Researcher: The target is a BolA-like protein from Dothideomycetes, with this sequence: MVPRVQRCYATEEQTPVEPPDYLDERELKVFETIKRELHPLKLDVQDISGGCGSMYAIDVVSERFKGLPVIKQHRLVNKILGDQMKDWHGVQLKTKAP

The starting antibody Fv is: VH: QVQLQQSGAELVKPGASVKLSCKASGYTFKKIIMYWVKQRPGQGLEWIGEIYTLDDYTNFNEKFKSKATLTVDKSSSTAYMQLSSLTSEDSAVYYCTRGVLMKYWGQGTLVTVSA VL: DIQMTQSPASLSVSVGETVTITCRASENIDYSLAWYQQKQGKSPQLLVYAASDLVDGVPSRFSGSGSGTQYSLKINSLQSEDFGSYYCQHYSGTTRTFGGGTKLEIK

Modelled complex:
Amino acid sequence: MVPRVQRCYATEEQTPVEPPDYLDERELKVFETIKRELHPLKLDVQDISGGCGSMYAIDVVSERFKGLPVIKQHRLVNKILGDQMKDWHGVQLKTKAP
Amino acid sequence: QVQLQQSGAELVKPGASVKLSCKASGYTFKKIIMYWVKQRPGQGLEWIGEIYTLDDYTNFNEKFKSKATLTVDKSSSTAYMQLSSLTSEDSAVYYCTRGVLMKYWGQGTLVTVSA
Amino acid sequence: DIQMTQSPASLSVSVGETVTITCRASENIDYSLAWYQQKQGKSPQLLVYAASDLVDGVPSRFSGSGSGTQYSLKINSLQSEDFGSYYCQHYSGTTRTFGGGTKLEIK
Repeated sequence: MVPRVQRCYATEEQTPVEPPDYLDERELKVFETIKRELHPLKLDVQDISGGCGSMYAIDVVSERFKGLPVIKQHRLVNKILGDQMKDWHGVQLKTKAP
Repeated sequence: QVQLQQSGAELVKPGASVKLSCKASGYTFKKIIMYWVKQRPGQGLEWIGEIYTLDDYTNFNEKFKSKATLTVDKSSSTAYMQLSSLTSEDSAVYYCTRGVLMKYWGQGTLVTVSA
Repeated sequence: DIQMTQSPASLSVSVGETVTITCRASENIDYSLAWYQQKQGKSPQLLVYAASDLVDGVPSRFSGSGSGTQYSLKINSLQSEDFGSYYCQHYSGTTRTFGGGTKLEIK
């Protein structure tokens, strides 16, 4: 299904992101929630509150963002995270369509 | 490649203490959770507790809170578990495992508590 | 603490069969569920995390499913290297609990 000349890439959508082993339990929960709902091509989750679990930086690339302006992409991430965010002091979102 | 090498088998008497080691290699040891798991012969797995190498924070299964003490030596990339006041119920294989998904496991250390 | 009830405790099956192992949590664990395989005399190996995500390199004949309190591991077309013990584990909140295990024996 991919042209012969184009197969110098690995099959791009078949390498799902795996959580890095250095995540803590709260980062892992955030990572898994986003992975399940957005099927990202790239995902990074980091507690930026010094380990307190109250402020996160999230960098995500997903096909689900195609056709959405950035503000709607962020709203989608916020909706997906839902109640997990209720005790957070903030979030830094970097979202992108492929 | 992450590898976890555990210390050798221990034969100890009731009432003694034992200190088991788990040496990590292959990746950084500074920001990782190390877990310990018990398995009695022919039985299932039991989570003992965890230690976070960044700040030495520990969290335990309540069952083991007075039995086990967890420490790390960052300079040697080694995690330790001390088991105190040993009884025959402590005879088991003890595993260390690394990372929040418990993906990398040591080979296990057999502890036998015998009068 | 969250209790994990795993069933069956043992299962005797032939190569080529499909097996299903189940775990029930005493409360909602919201997909925080892993499956481990342990072959005789070896350390456990992670197969599945987040209820349904296969670890890279795990054969596709393994699949995890479930939500809430009910979770399953399915092995399609069982191979001879699949026998051993299987354990579920929740990692919801600050604790972890393994299920009691399932010994999978070749008939």

Modeller: All structures and binding outcomes here are computational predictions, and none has been measured.

Researcher: Numbering sequentially along each chain, the first change is heavy Lys31 to Met. The lysine grazes target Tyr22 and Glu27. What happens?

Modeller: Predicted affinity falls sharply, so the starting design remains the incumbent, our best so far. The variant has no reliable bound arrangement. Methionine keeps the length but drops the charge, which may matter beside the target's acidic Glu27.

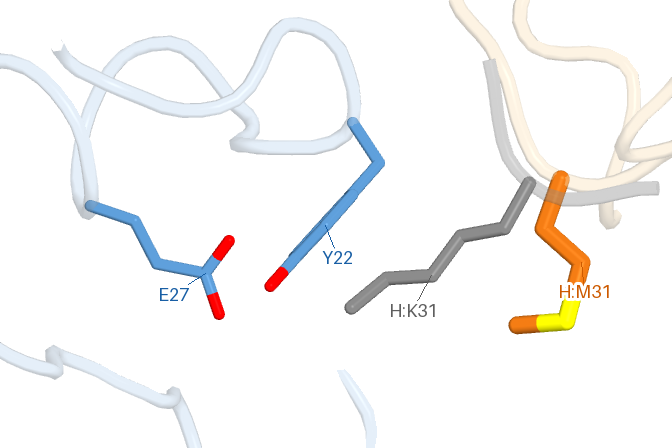
Heavy Lys31 to Met, overlaid on the earlier pose near target Tyr22 and Glu27, with the old side chain gray, the new orange and target residues blue. Each close-up shows one of several predicted models, with close polar atoms joined by dashes; the text counts only contacts that most of the models share.

Researcher: What about light Tyr31 to Trp? The tyrosine rests against target Arg36.

Modeller: That is a large predicted loss, and the antibody cannot be placed with confidence. Either ring can lie against arginine, so perhaps the bulkier indole fits poorly here.

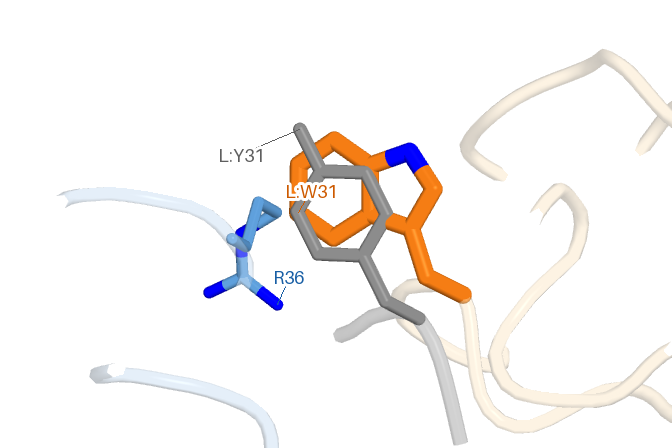
Light Tyr31 to Trp beside target Arg36.

Researcher: Next, heavy Ile33 to Phe comes with light Asp53 to Arg. The isoleucine brushes target Leu23, Asp24 and Glu25, while the aspartate lies against target Lys35 in a salt bridge.

Modeller: The modelled interaction gets much weaker, with no dependable pose. Arginine would put a positive charge beside the target's lysine, and phenylalanine might crowd its neighbours, but their effects cannot be separated.

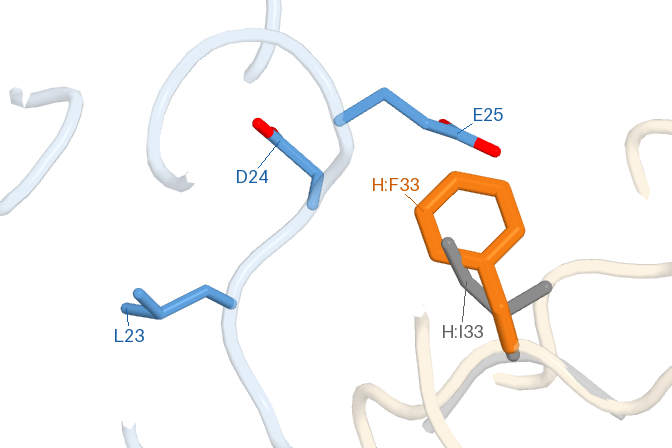
Heavy Ile33 to Phe, overlaid on the earlier pose near target Leu23, Asp24 and Glu25.

Researcher: Suppose light Tyr31 to Trp, beside target Arg36, is paired with light Tyr49 to His. That framework tyrosine touches target Pro19 and hydrogen-bonds to target Lys35.

Modeller: The pair is predicted to be strongly deleterious, and its contacts are uncertain. Histidine may be too short for that hydrogen bond, but tryptophan alone already gives a large loss, so its partner's role is unclear.

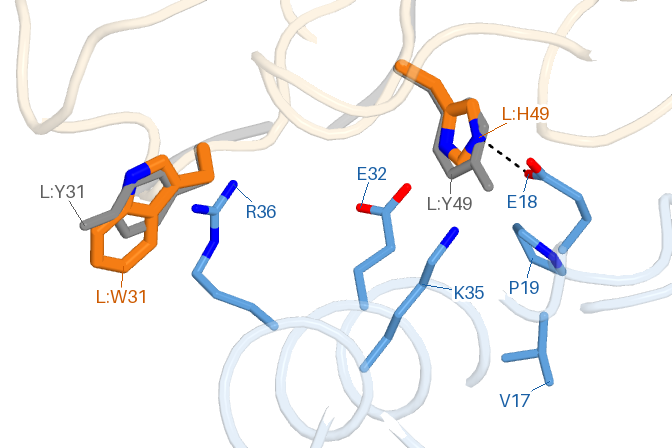
Light Tyr49 to His and Tyr31 to Trp, with target residues including Pro19, Lys35 and Arg36.

Researcher: How does heavy Ile32 to Leu fare? This CDR-H1 residue sits against target Asp21 and Tyr22.

Modeller: Predicted affinity drops steeply, and no convincing complex emerges. These side chains share their size and hydrophobic character, which suggests that the position of the branch matters for packing or loop shape.

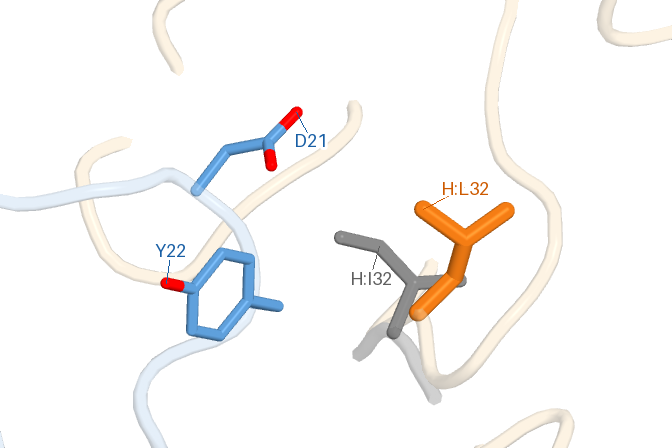
Heavy Ile32 to Leu beside target Asp21 and Tyr22.

Researcher: Now take heavy Ile33 to Asn with light Thr94 to Ser. The isoleucine skims target Leu23, Asp24 and Glu25; the threonine, in CDR-L3, makes no lasting target contact.

Modeller: This is a predicted gain, and both changes enter the incumbent. The asparagine lightly touches target Leu23 and Asp24, and the serine has no consistent partner. Heavy Tyr35 loses its hydrogen bond to target Glu25, heavy Val100 its backbone bond to target Asp21, and heavy Leu101 its contact with target Pro19. A polar residue may suit this acidic stretch, but the contacts do not explain the gain, and neither change can take sole credit.

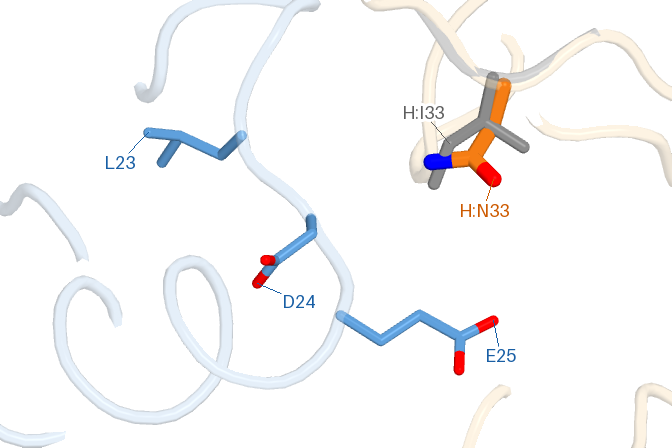
Heavy Ile33 to Asn near target Leu23, Asp24 and Glu25.

Researcher: And light Arg96 to Ile? This CDR-L3 arginine has no persistent contact with the target.

Modeller: The modelled interaction becomes far weaker than the incumbent's, without a trustworthy pose. Direct contacts offer no explanation, though the arginine might support neighbouring loops or offset negative charge near target Glu25.

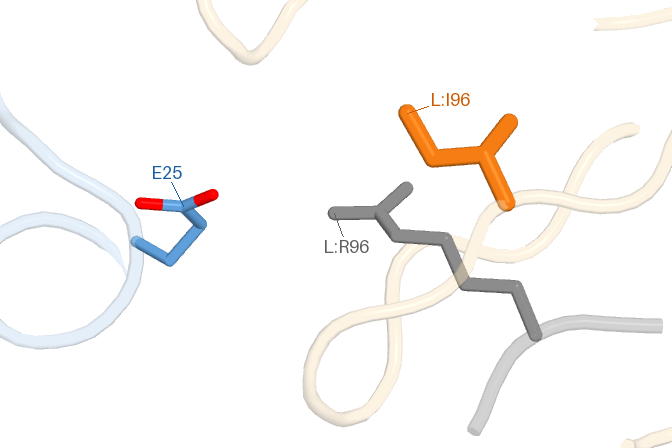
Light Arg96 to Ile, with target Glu25.

Researcher: What does light Tyr49 to Met do? In the incumbent, the tyrosine lies on target Pro19 and hydrogen-bonds to the target's Lys35 and Val17 backbone.

Modeller: It brings a large predicted loss and leaves the binding geometry unresolved. Methionine has neither the flat ring nor the hydroxyl, so it probably cannot reproduce those interactions.

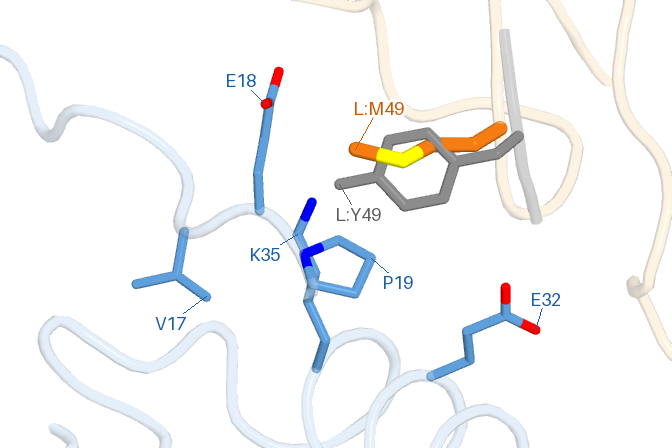
Light Tyr49 to Met, overlaid on the earlier pose near target residues including Val17, Pro19 and Lys35.

Researcher: How about light Tyr31 to Glu, where the ring meets target Arg36?

Modeller: Predicted affinity falls a long way, with no reliable placement. Glutamate could pair with arginine in principle, but opposite charge seems no substitute for the tyrosine's packing surface.

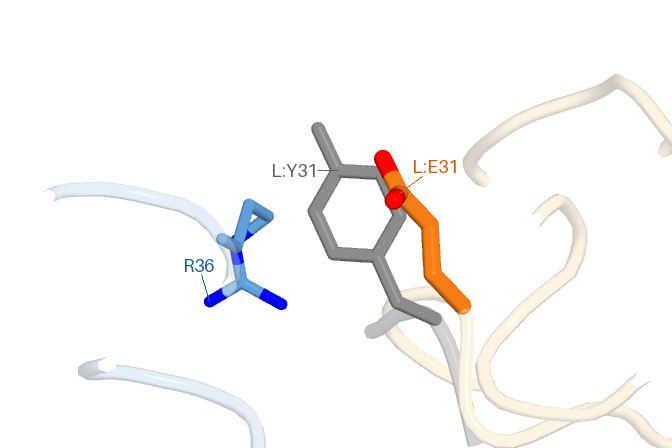
Light Tyr31 to Glu beside target Arg36.

Researcher: Another variant combines light Tyr49 to Phe and light Leu54 to Phe. The tyrosine engages target Val17, Pro19 and Lys35, while the leucine just reaches target Glu18.

Modeller: Together they are predicted to be highly deleterious, and the new contacts cannot be read reliably. Removing the hydroxyl would remove the tyrosine's hydrogen bonds, but extra bulk in CDR-L2 could also be responsible.

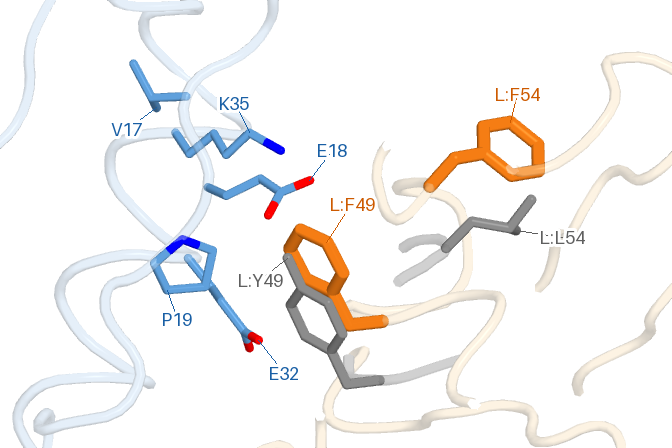
Light Tyr49 to Phe and Leu54 to Phe, with target residues including Val17, Glu18, Pro19 and Lys35.

Researcher: What follows from heavy Leu54 to Lys? This CDR-H2 leucine has no regular partner on the target.

Modeller: Predicted affinity rises, and the lysine joins the incumbent. It makes no stable target contact either, so the reason is uncertain. Better solvation or long-range attraction to acidic target residues might contribute.

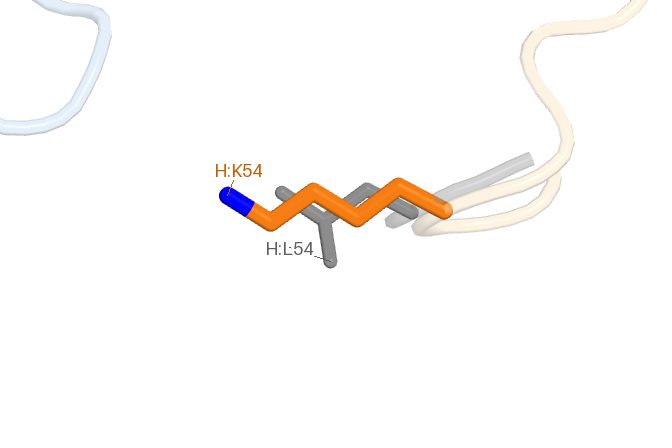
Heavy Leu54 to Lys, with no target residue close enough to draw.

Researcher: Next door is heavy Asp55 to Asn, also at a position without sustained target contact.

Modeller: That is predicted to be neutral, so the incumbent keeps aspartate. Asparagine finds no partner, and simply removing a negative charge from this loop appears to offer little.

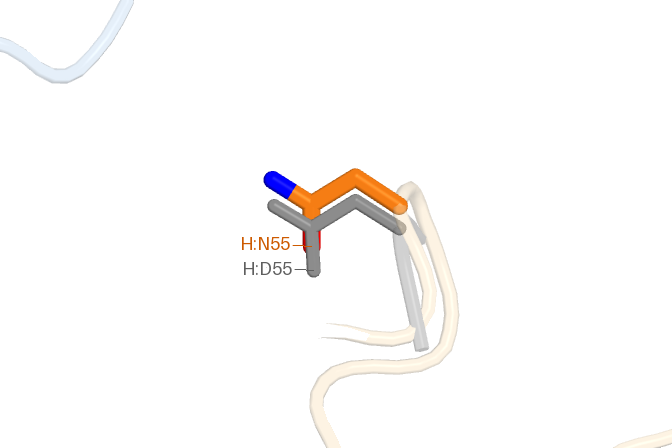
Heavy Asp55 to Asn, with no target residue near enough to show.

Researcher: And heavy Tyr52 to Lys, in the same loop? The tyrosine does not consistently touch the target.

Modeller: The modelled interaction gets stronger, making this variant the incumbent. The lysine forms a salt bridge with target Glu25, and heavy Asn33 gains a hydrogen bond to the same residue. Heavy Glu50 also lies close to that glutamate, so the positive charge plausibly eases repulsion as well.

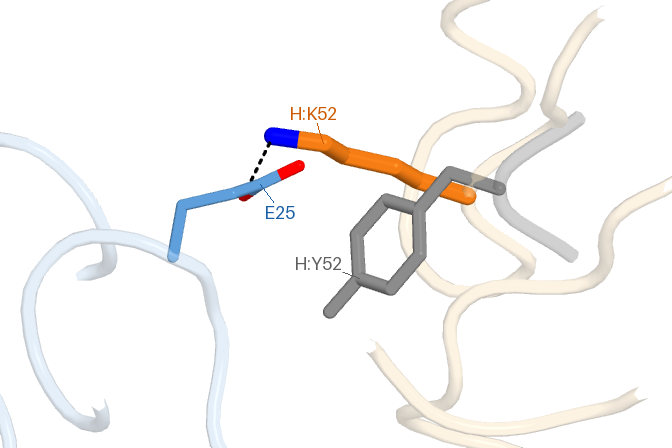
Heavy Tyr52 to Lys beside target Glu25.

Researcher: What about light Tyr31 to Ile, replacing the ring against target Arg36?

Modeller: The predicted loss is large, and tyrosine stays. Isoleucine only grazes the arginine. Elsewhere, heavy Asn33 loses its hydrogen bond to target Glu25, and heavy Val100 its contact with target Asp24. Taken with tryptophan and glutamate, this suggests that tyrosine's particular size and shape help seat the antibody.

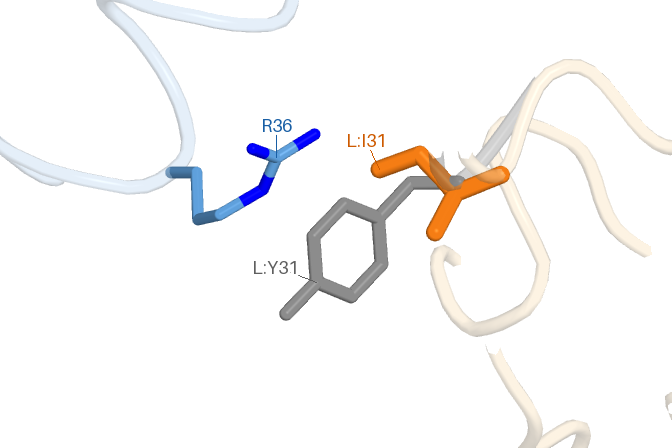
Light Tyr31 to Ile beside target Arg36.

Researcher: How does heavy Lys30 to Thr compare? This CDR-H1 lysine has no lasting target contact.

Modeller: Predicted affinity is about the same, so the change is not kept. Threonine does not engage the target either. Heavy Tyr35 gains a hydrogen bond to target Glu25 as heavy Asn33 loses its own. Heavy Val100 trades target Asp24 for Leu23, and heavy Arg98 replaces heavy Tyr104 in packing against target Asp21. These shifts may roughly cancel.

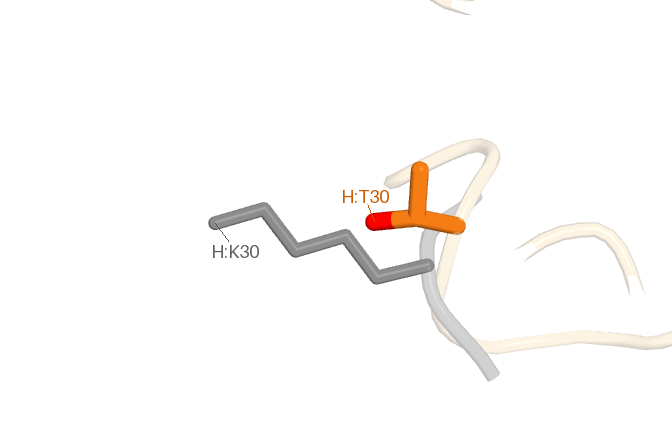
Heavy Lys30 to Thr, with no target residue close enough to draw.

Researcher: Which design is best overall?

Modeller: The incumbent carrying heavy Ile33 to Asn, Tyr52 to Lys and Leu54 to Lys, plus light Thr94 to Ser. Its predicted binding is far better than the starting design's, and its interface is confidently modelled.

Its sequence is: VH: QVQLQQSGAELVKPGASVKLSCKASGYTFKKINMYWVKQRPGQGLEWIGEIKTKDDYTNFNEKFKSKATLTVDKSSSTAYMQLSSLTSEDSAVYYCTRGVLMKYWGQGTLVTVSA VL: DIQMTQSPASLSVSVGETVTITCRASENIDYSLAWYQQKQGKSPQLLVYAASDLVDGVPSRFSGSGSGTQYSLKINSLQSEDFGSYYCQHYSGSTRTFGGGTKLEIK

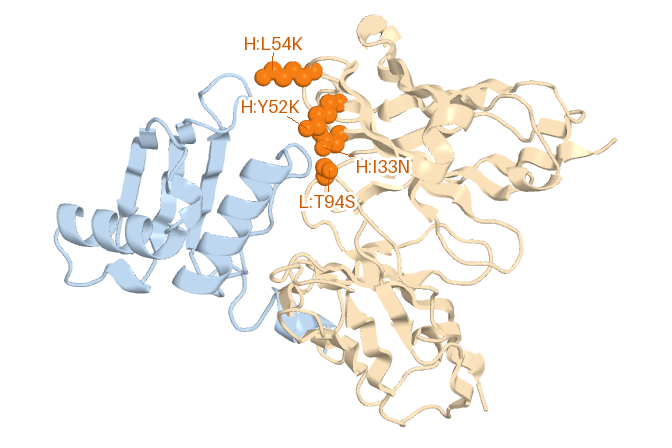
The final complex, with the target pale blue, the binder pale orange and side chains that differ from the start as orange spheres.

Researcher: What does this target want from a binder?

Modeller: The predictions favor positive heavy-chain residues facing the target's acidic stretch. In the final design, heavy Lys31, Lys52, Arg98 and Lys103 pair with target Glu27, Glu25, Asp21 and Glu18 respectively, and heavy Asn33 hydrogen-bonds to target Glu25. Placement seems to matter more than net charge, since removing charge at heavy 30 or 55 is neutral. Heavy Lys54 and light Arg96 are favored despite lacking stable contacts.

The target's basic residues Lys29 and Lys35 meet the acidic light Asp30 and Asp53. Tyrosine is preferred at light 31, against target Arg36, and at light 49, against target Pro19 and Lys35, as is isoleucine at heavy 32. Heavy Val100, heavy Leu101 and light Tyr91 cover target Leu28 with hydrophobic surface, though no variant tests them.

The predictions argue against replacing light Tyr31 or heavy Ile32, even with similar residues, and against swapping heavy Lys31 or light Arg96 for hydrophobic ones. Replacing light Tyr49 also looks unfavorable, as does reversing the charge of light Asp53, although that reversal appears only alongside another change.